A tyrosine on a loop of menaquinone-dependent protoporphyrinogen oxidase, a heme biosynthesis enzyme from Bacillota, offers both an aromatic face and a hydroxyl to a binder. Here that binder is a helical miniprotein of 66 residues. All structures and outcomes below are computed predictions, not assay results.

Target: MRTLIIYSSKYGFTEECADYLKEGIKCEVAIKDIRLNKQIDLTGYDWIIMGSSVYVGKISKKMKAFAERNIDKLLKRNIALFVCCTTPNDVDKYLSEGFSTKIYEASKYNANFGGKLQRDKLNFFERKITDMISKKEMKPQEILYKNMDSLIEFINLNENGDDKKRDE

Starting binder: HHLSPGEEEEEEAGEREENRRMIAELRMYKGQLEAMLENGELQDPQDQETAYILIDLAMWFMKELQ

Backbone model:
């Protein structure tokens, strides 16, 4: 069983998530950045994990285009999807709008891994905005390791789940 | 302490006014962050990513306050 992680990451956090998944998944894992790989060969992979950052409410256009171009090949494999998004309660919206209805409905696992807030040049804005959110007893979705661990566990439990399909 | 109907209306009006002030502040911060991105003031990709995250949080929270 072989797993391919395809991600789109402009700024690095989604790549960190892909690396985290690779370290936990027991089977062979390859990682491809869609921004650096215009053509990705899906041959020989049983699981495809596709993930994207969310910026201005949307997933990567390159990831969307890749999924559309390869939809027939993708639908022949096991699919899991993730986003990296700090806004609460929007995961299914971003995934269904980003990955076409067919891919979203075929996905066996959907997740949000949150985001990584940096305390650099923007500390004033970060402090002001997050303090307001905290006053209303809400919280940005920062790094969600538990959700990464849950996807890893799902993949590891299902690496032999296709044995019954071979007898068809 | 039990609030009378007039006191409940005054408290609710105070909450709406506070929310309007927060929305105005968030709109201002969003505009400043957008200007920093557009003007090239953020050269480090990590700063660019943080600015986009803060814009998304501001937009989302403004909807929650309405």
């Amino acid at each position: 069983m072989r797993t391919l992680i395809i991600y789109s990451s402009k700024y690095g956090f989604t790549e960190e998530c892909a690396d985290y998944l690779k370290e936990g998944i027991k089977c062979e894992v390859a990682i491809k950045d869609i921004r650096l790989n215009k053509q990705i060969d899906l041959t020989g992979y049983d699981w495809i994990i596709m993930g994207s950052s969310v910026y201005v409410g949307k997933i990567s256009k390159k990831m969307k285009a890749f999924a559309e171009r390869n939809i027939d090949k993708l639908l022949k494999r096991n699919i899991a999807l993730f986003v990296c998004c700090t806004t609460p309660n929007d995961v299914d919206k971003y995934l269904s709008e980003g990955f076409s209805t067919k891919i979203y409905e075929a996905s066996k696992y959907n997740a949000n891994f949150g985001g990584k807030l940096q305390r650099d040049k923007l500390n004033f804005f970060e402090r002001k905005i997050t303090d307001m959110i905290s006053k209303k007893e809400m919280k940005p979705q920062e790094i969600l390791y538990k959700n990464m661990d849950s996807l890893i566990e799902f993949i590891n439990l299902n690496e032999n789940g296709d044995d019954k399909k071979r007898d068809e | 302490h039990h609030l009378s109907p007039g006191e409940e209306e005054e408290e609710e009006a105070g909450e709406r006014e506070e929310n309007r002030r927060m929305i105005a502040e968030l709109r201002m911060y969003k505009g400043q962050l957008e200007a920093m991105l557009e003007n090239g003031e953020l050269q480090d990709p990590q700063d660019q990513e943080t600015a986009y995250i803060l814009i998304d949080l501001a937009m989302w929270f403004m909807k929650e306050l309405q």

That tyrosine is target Tyr55. Binder helix 2 runs past it toward Thr86 and Pro88, while helix 1 lies along the target helix bearing Phe125 and Met132. Each mutant is compared with the parent, the best design so far.

## Mutant 1

Q: What's the likely effect of D56I/W60Y, in helix 2?

A: Likely a loss in binding. No reliable pose emerges. In the parent, Asp56 hydrogen-bonds to the backbone of target Val56, which an isoleucine side chain cannot do, and Trp60 covers target Pro88 and Met138. Either mutation could be responsible.

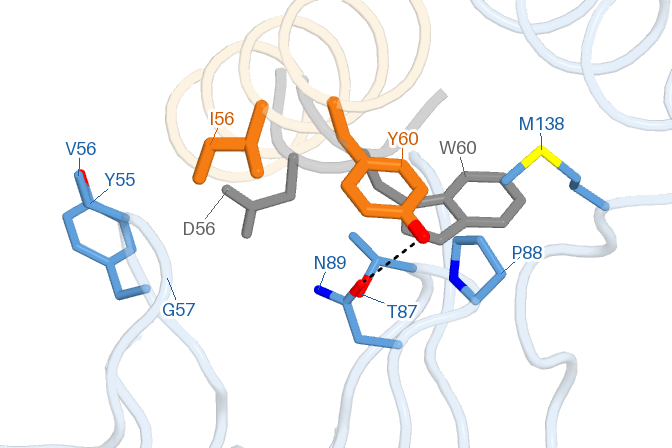
D56I/W60Y near target Val56, Pro88 and Met138, with old side chains gray, new ones orange and target residues blue. Dashes in these pictures mark polar contacts in a single prediction; the description keeps to bonds found in a majority of the models.

## Mutant 2

Q: Does P45L/Q46N/D56K outperform the parent at binding?

A: No, it is predicted to underperform, and its placement is uncertain. The mutations disturb helix 2 contacts with target Tyr11, Gln118 and Val56. Losing Asp56 again suggests, without proving, that its hydrogen bond matters.

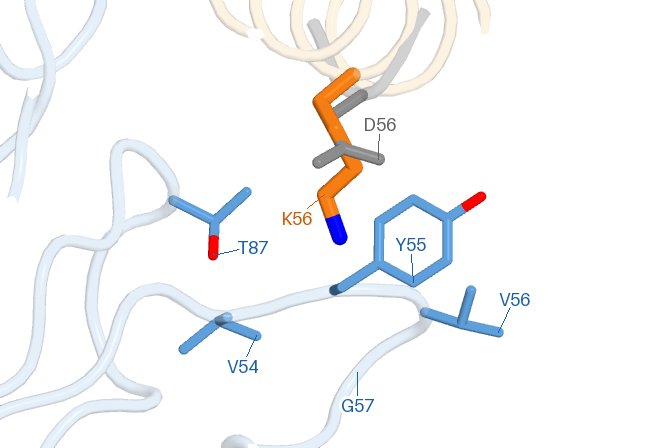
D56K beside target Tyr55 and Val56.

## Mutant 3

Q: Is L42Q/I53H/F61L predicted to be better, worse or tied?

A: Far better, and it becomes the parent. In helix 2, His53 keeps isoleucine's contacts with target Thr86 and Leu117 and adds Gly115. Leu61 stays on target Met132 and Ile133 but leaves Lys136. Loop residue Gln42 nearly lets go of target Lys121 and Leu122. The helix may seat better, though no mutation earns the credit alone.

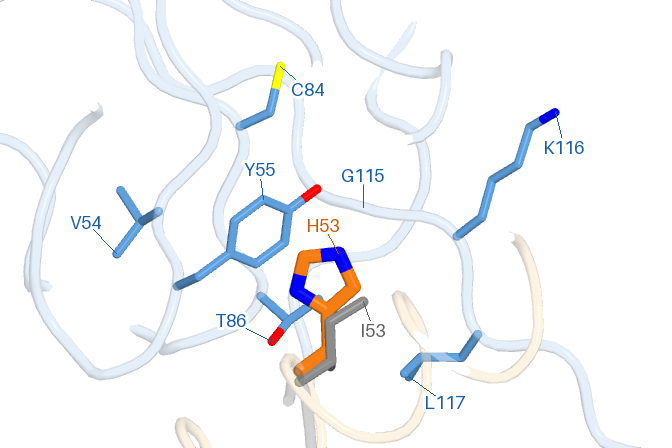
I53H among target Thr86, Gly115 and Leu117.

## Mutant 4

Q: What should we expect from W60V/L61W?

A: Likely weaker binding. Val60 loses tryptophan's packing and backbone hydrogen bond at target Pro88. Trp61 reaches widely, from target Phe125 to Pro140, but binder Leu54 and Leu65 lose contacts. Moving the large ring along by one position apparently does not compensate.

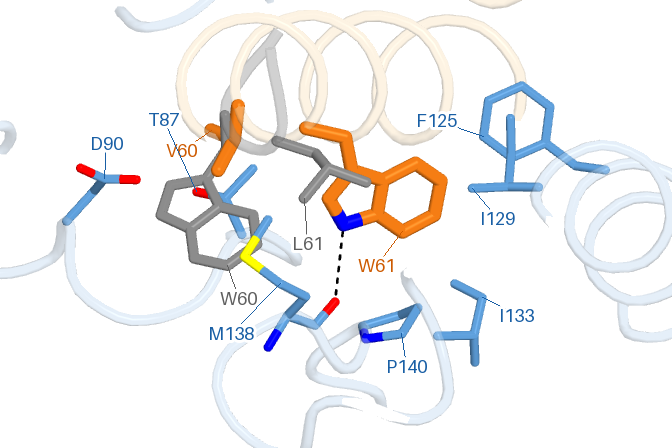
W60V/L61W near target Thr87, Ile133 and Met138.

## Mutant 5

Q: Does E49I/L61E beat the parent?

A: No, predicted binding is far worse. Ile49 gives up glutamate's hydrogen bond to target Tyr55. Glu61 loses target Met132 and puts a charge against nonpolar Ile133. Both are plausible costs.

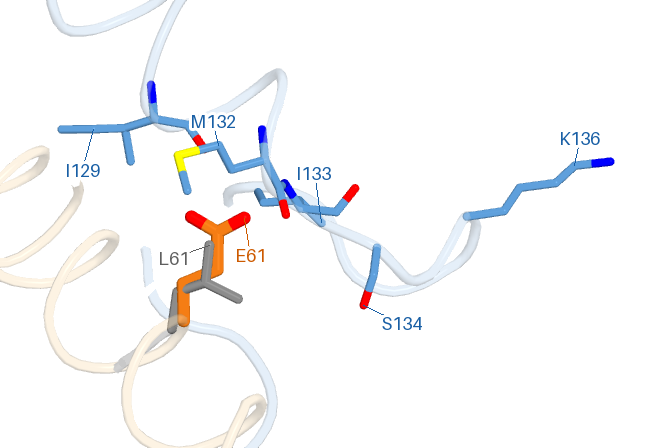
L61E near target Met132 and Ile133.

## Mutant 6

Q: Better, worse or tie for E8Q/M28E?

A: A predicted tie, so the parent stays. Neither helix 1 position touches the target steadily, before or after, which probably explains the indifference.

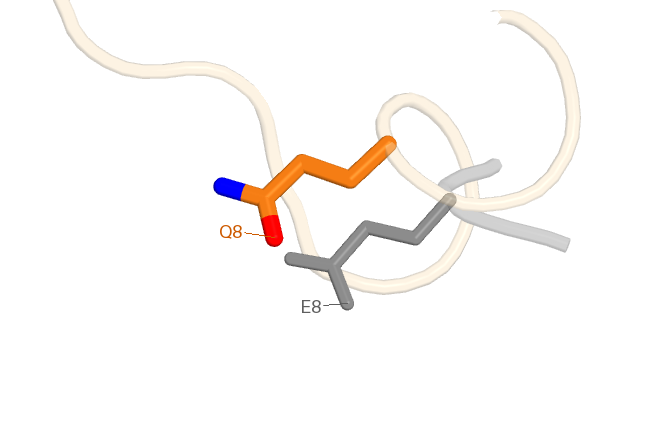
E8Q, with no target residue close enough to draw.

## Mutant 7

Q: How is D47I/E49P/Y52V likely to affect binding?

A: Likely a large loss. Ile47 gains packing on target Leu122, but Pro49 drops the hydrogen bond to target Tyr55, and Val52 cannot span target Tyr11, Tyr55 and Val56 as tyrosine does. Proline may also strain helix 2.

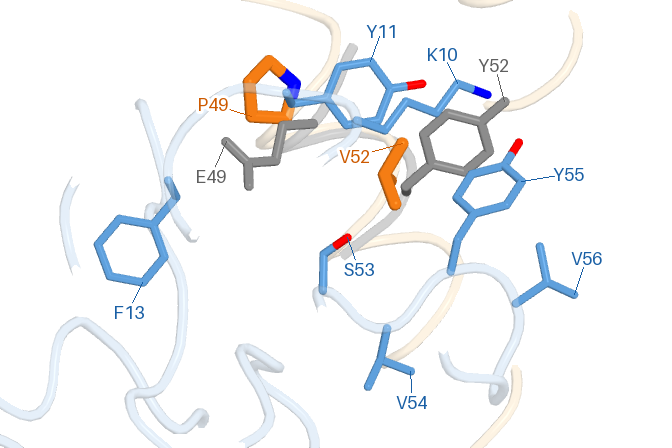
E49P/Y52V beside target Tyr11 and Tyr55.

## Mutant 8

Q: Does E49D/L57D outperform the parent?

A: Yes, it is predicted to, and it takes over as parent. The shorter Asp49 keeps the hydrogen bond to target Tyr55. Asp57 trades leucine's packing on target Pro140 for hydrogen bonds to Thr86 and the Thr87 backbone, which may offset the cost of burying a charge.

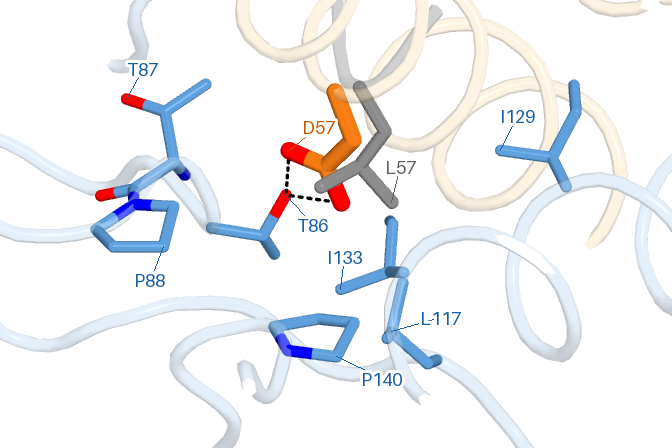
L57D near target Thr86, Thr87 and Pro140.

## Mutant 9

Q: Which tag suits N19Q/L26E, in helix 1: better, worse or tie?

A: Far worse in prediction, with no dependable pose. The parent's Asn19 only grazes target Lys136, whereas Leu26 rests on target Met132. A charge on that greasy surface is the likelier culprit.

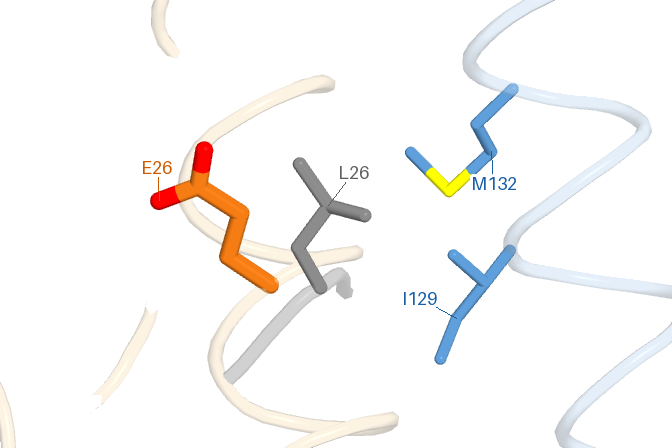
L26E near target Ile129 and Met132, laid onto the earlier design's pose.

## Mutant 10

Q: What's the likely effect of L26A/D49E/W60F?

A: Likely a large loss in binding, and the pose is unresolved. Smaller side chains replace those on target Met132 and Pro88, while the partner of target Tyr55 lengthens. Their costs cannot be separated.

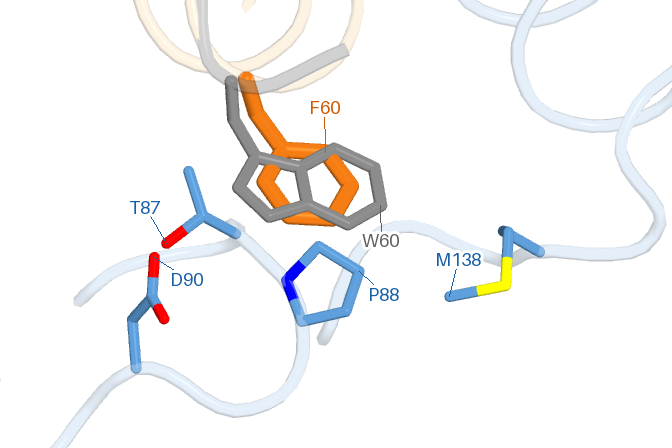
W60F near target Pro88 and Met138, laid onto the earlier design's pose.

## Mutant 11

Q: Does Q32M/T50N/W60F bind better than the parent?

A: No, they are predicted to perform alike, and the parent stays. Met32 lies on target Phe125 as glutamine does. Asn50 exchanges packing on target Leu117 for a hydrogen bond to the Gln118 backbone. Phe60 keeps target Thr87, Pro88 and Met138, so a smaller ring can serve in this setting.

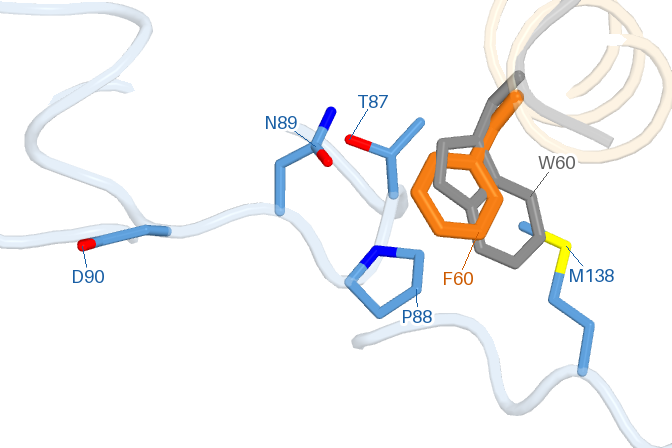
W60F against target Thr87, Pro88 and Met138.

## Mutant 12

Q: Is Q42L/D57L better, worse or a tie?

A: Better, by prediction, and it is the new parent. Leu42 regains target Lys121 and Leu122. Leu57 gives up aspartate's hydrogen bonds but reaches target Leu117 and Pro140. Both mutations restore starting residues, so the net change from mutant 3 is Q42L/E49D. Mutant 8's gain may therefore owe more to Asp49 than to Asp57.

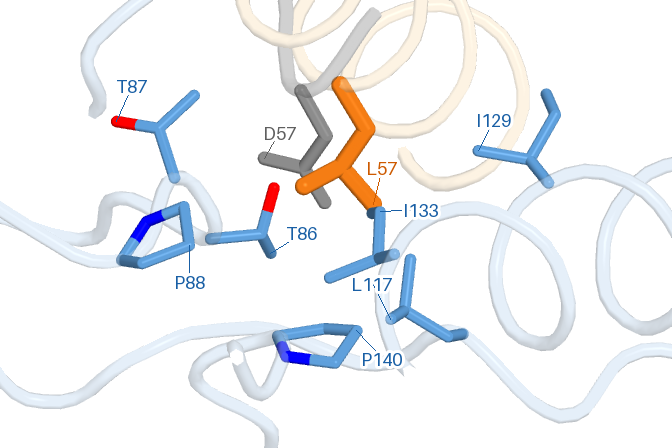
D57L among target Thr86, Leu117, Ile133 and Pro140.

## Mutant 13

Q: What is D49S/L54A/L57F likely to do?

A: Likely weaken binding greatly. No trustworthy pose is found. Serine may fall short of target Tyr55, alanine removes Leu54's reach to target Leu117, Leu122 and Ile129, and phenylalanine may crowd the space beside target Thr86.

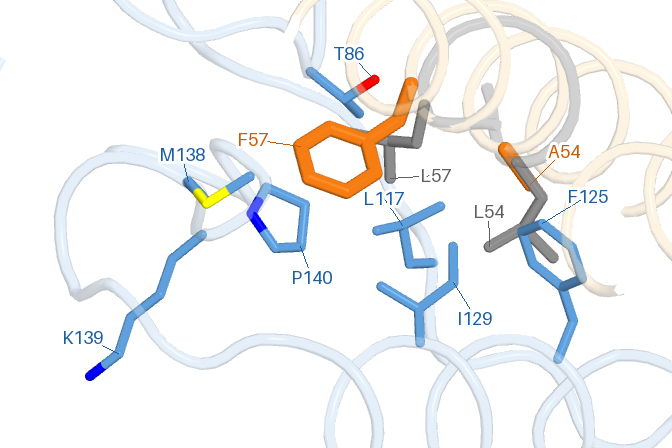
L54A/L57F near target Thr86, Leu117 and Ile129.

## Mutant 14

Q: Does L26V/L33R outperform the parent?

A: No, it is predicted to fall far short. Val26 still touches target Met132. Arg33 forms a salt bridge with target Glu126 but abandons Phe125, and binder Tyr29 and Met36 lose contacts nearby. An exposed ion pair seems a poor trade for nonpolar packing.

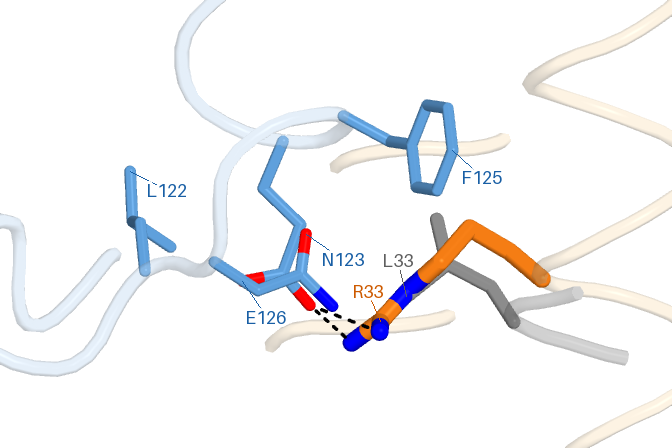
L33R beside target Phe125 and Glu126.

## Mutant 15

Q: Better, worse or tie for D49E/T50N/W60F?

A: Far worse in prediction, without a credible pose. Mutant 11 tolerates T50N/W60F, which casts suspicion on D49E. Yet earlier parents dock with Glu49, and this parent's Thr50 has a hydrogen bond to the backbone of target Lys116 to lose. The combination may be at fault.

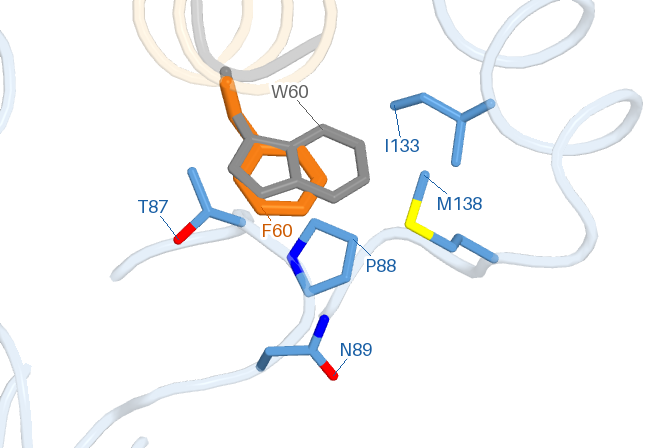
W60F near target Pro88, Ile133 and Met138.

## Mutant 16

Q: What's the likely effect of M36L/L42K/Y52W?

A: Likely no real change, so the parent stays. Trp52 adds a hydrogen bond to target Tyr11 and packing on Val56. Lys42 swaps packing on target Lys121 and Leu122 for a salt bridge with Glu126, while Leu36 largely withdraws from target Leu122 and Phe125. Gains and losses may cancel.

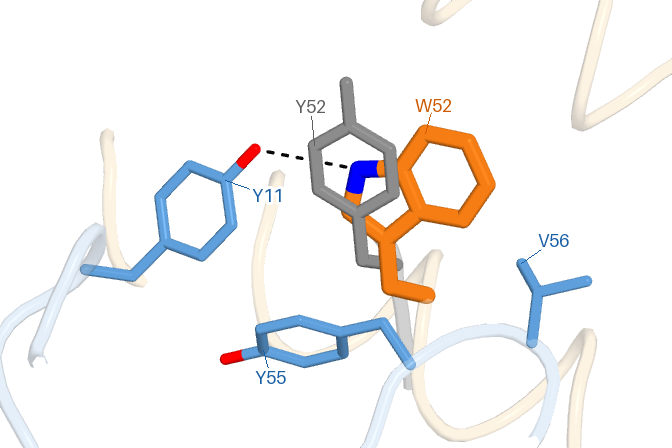
Y52W beside target Tyr11, Tyr55 and Val56.

## What the target wants

The best design is mutant 12, which differs from the start by E49D/I53H/F61L. It has a confidently modelled interface and far better predicted binding.

Final binder: HHLSPGEEEEEEAGEREENRRMIAELRMYKGQLEAMLENGELQDPQDQDTAYHLIDLAMWLMKELQ

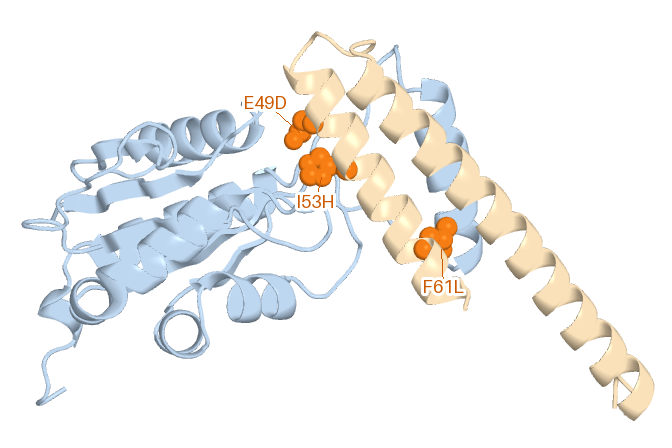
The final complex, target pale blue and binder pale orange, with side chains that differ from the start as orange spheres.

The predictions favor a nonpolar core: binder Leu26 and Leu61 on target Met132, Leu33 on target Phe125, and Leu54 and Leu57 toward target Leu117. Binder position 57 also accepts aspartate where it can hydrogen-bond to target Thr86.

Along the target's loops, they favor Asp49 bonded to target Tyr55, His53 on target Thr86, and Asp56 bonded to the backbone of target Val56. Aromatic rings suit binder position 52, beside the target's tyrosines, and position 60, over target Pro88.

They disfavor charges at binder positions 26, 33 and 61, small side chains at 52, 54 and 60, and giving up the hydrogen bonds at 49 and 56. Because every mutant combines mutations, each of these preferences remains an inference.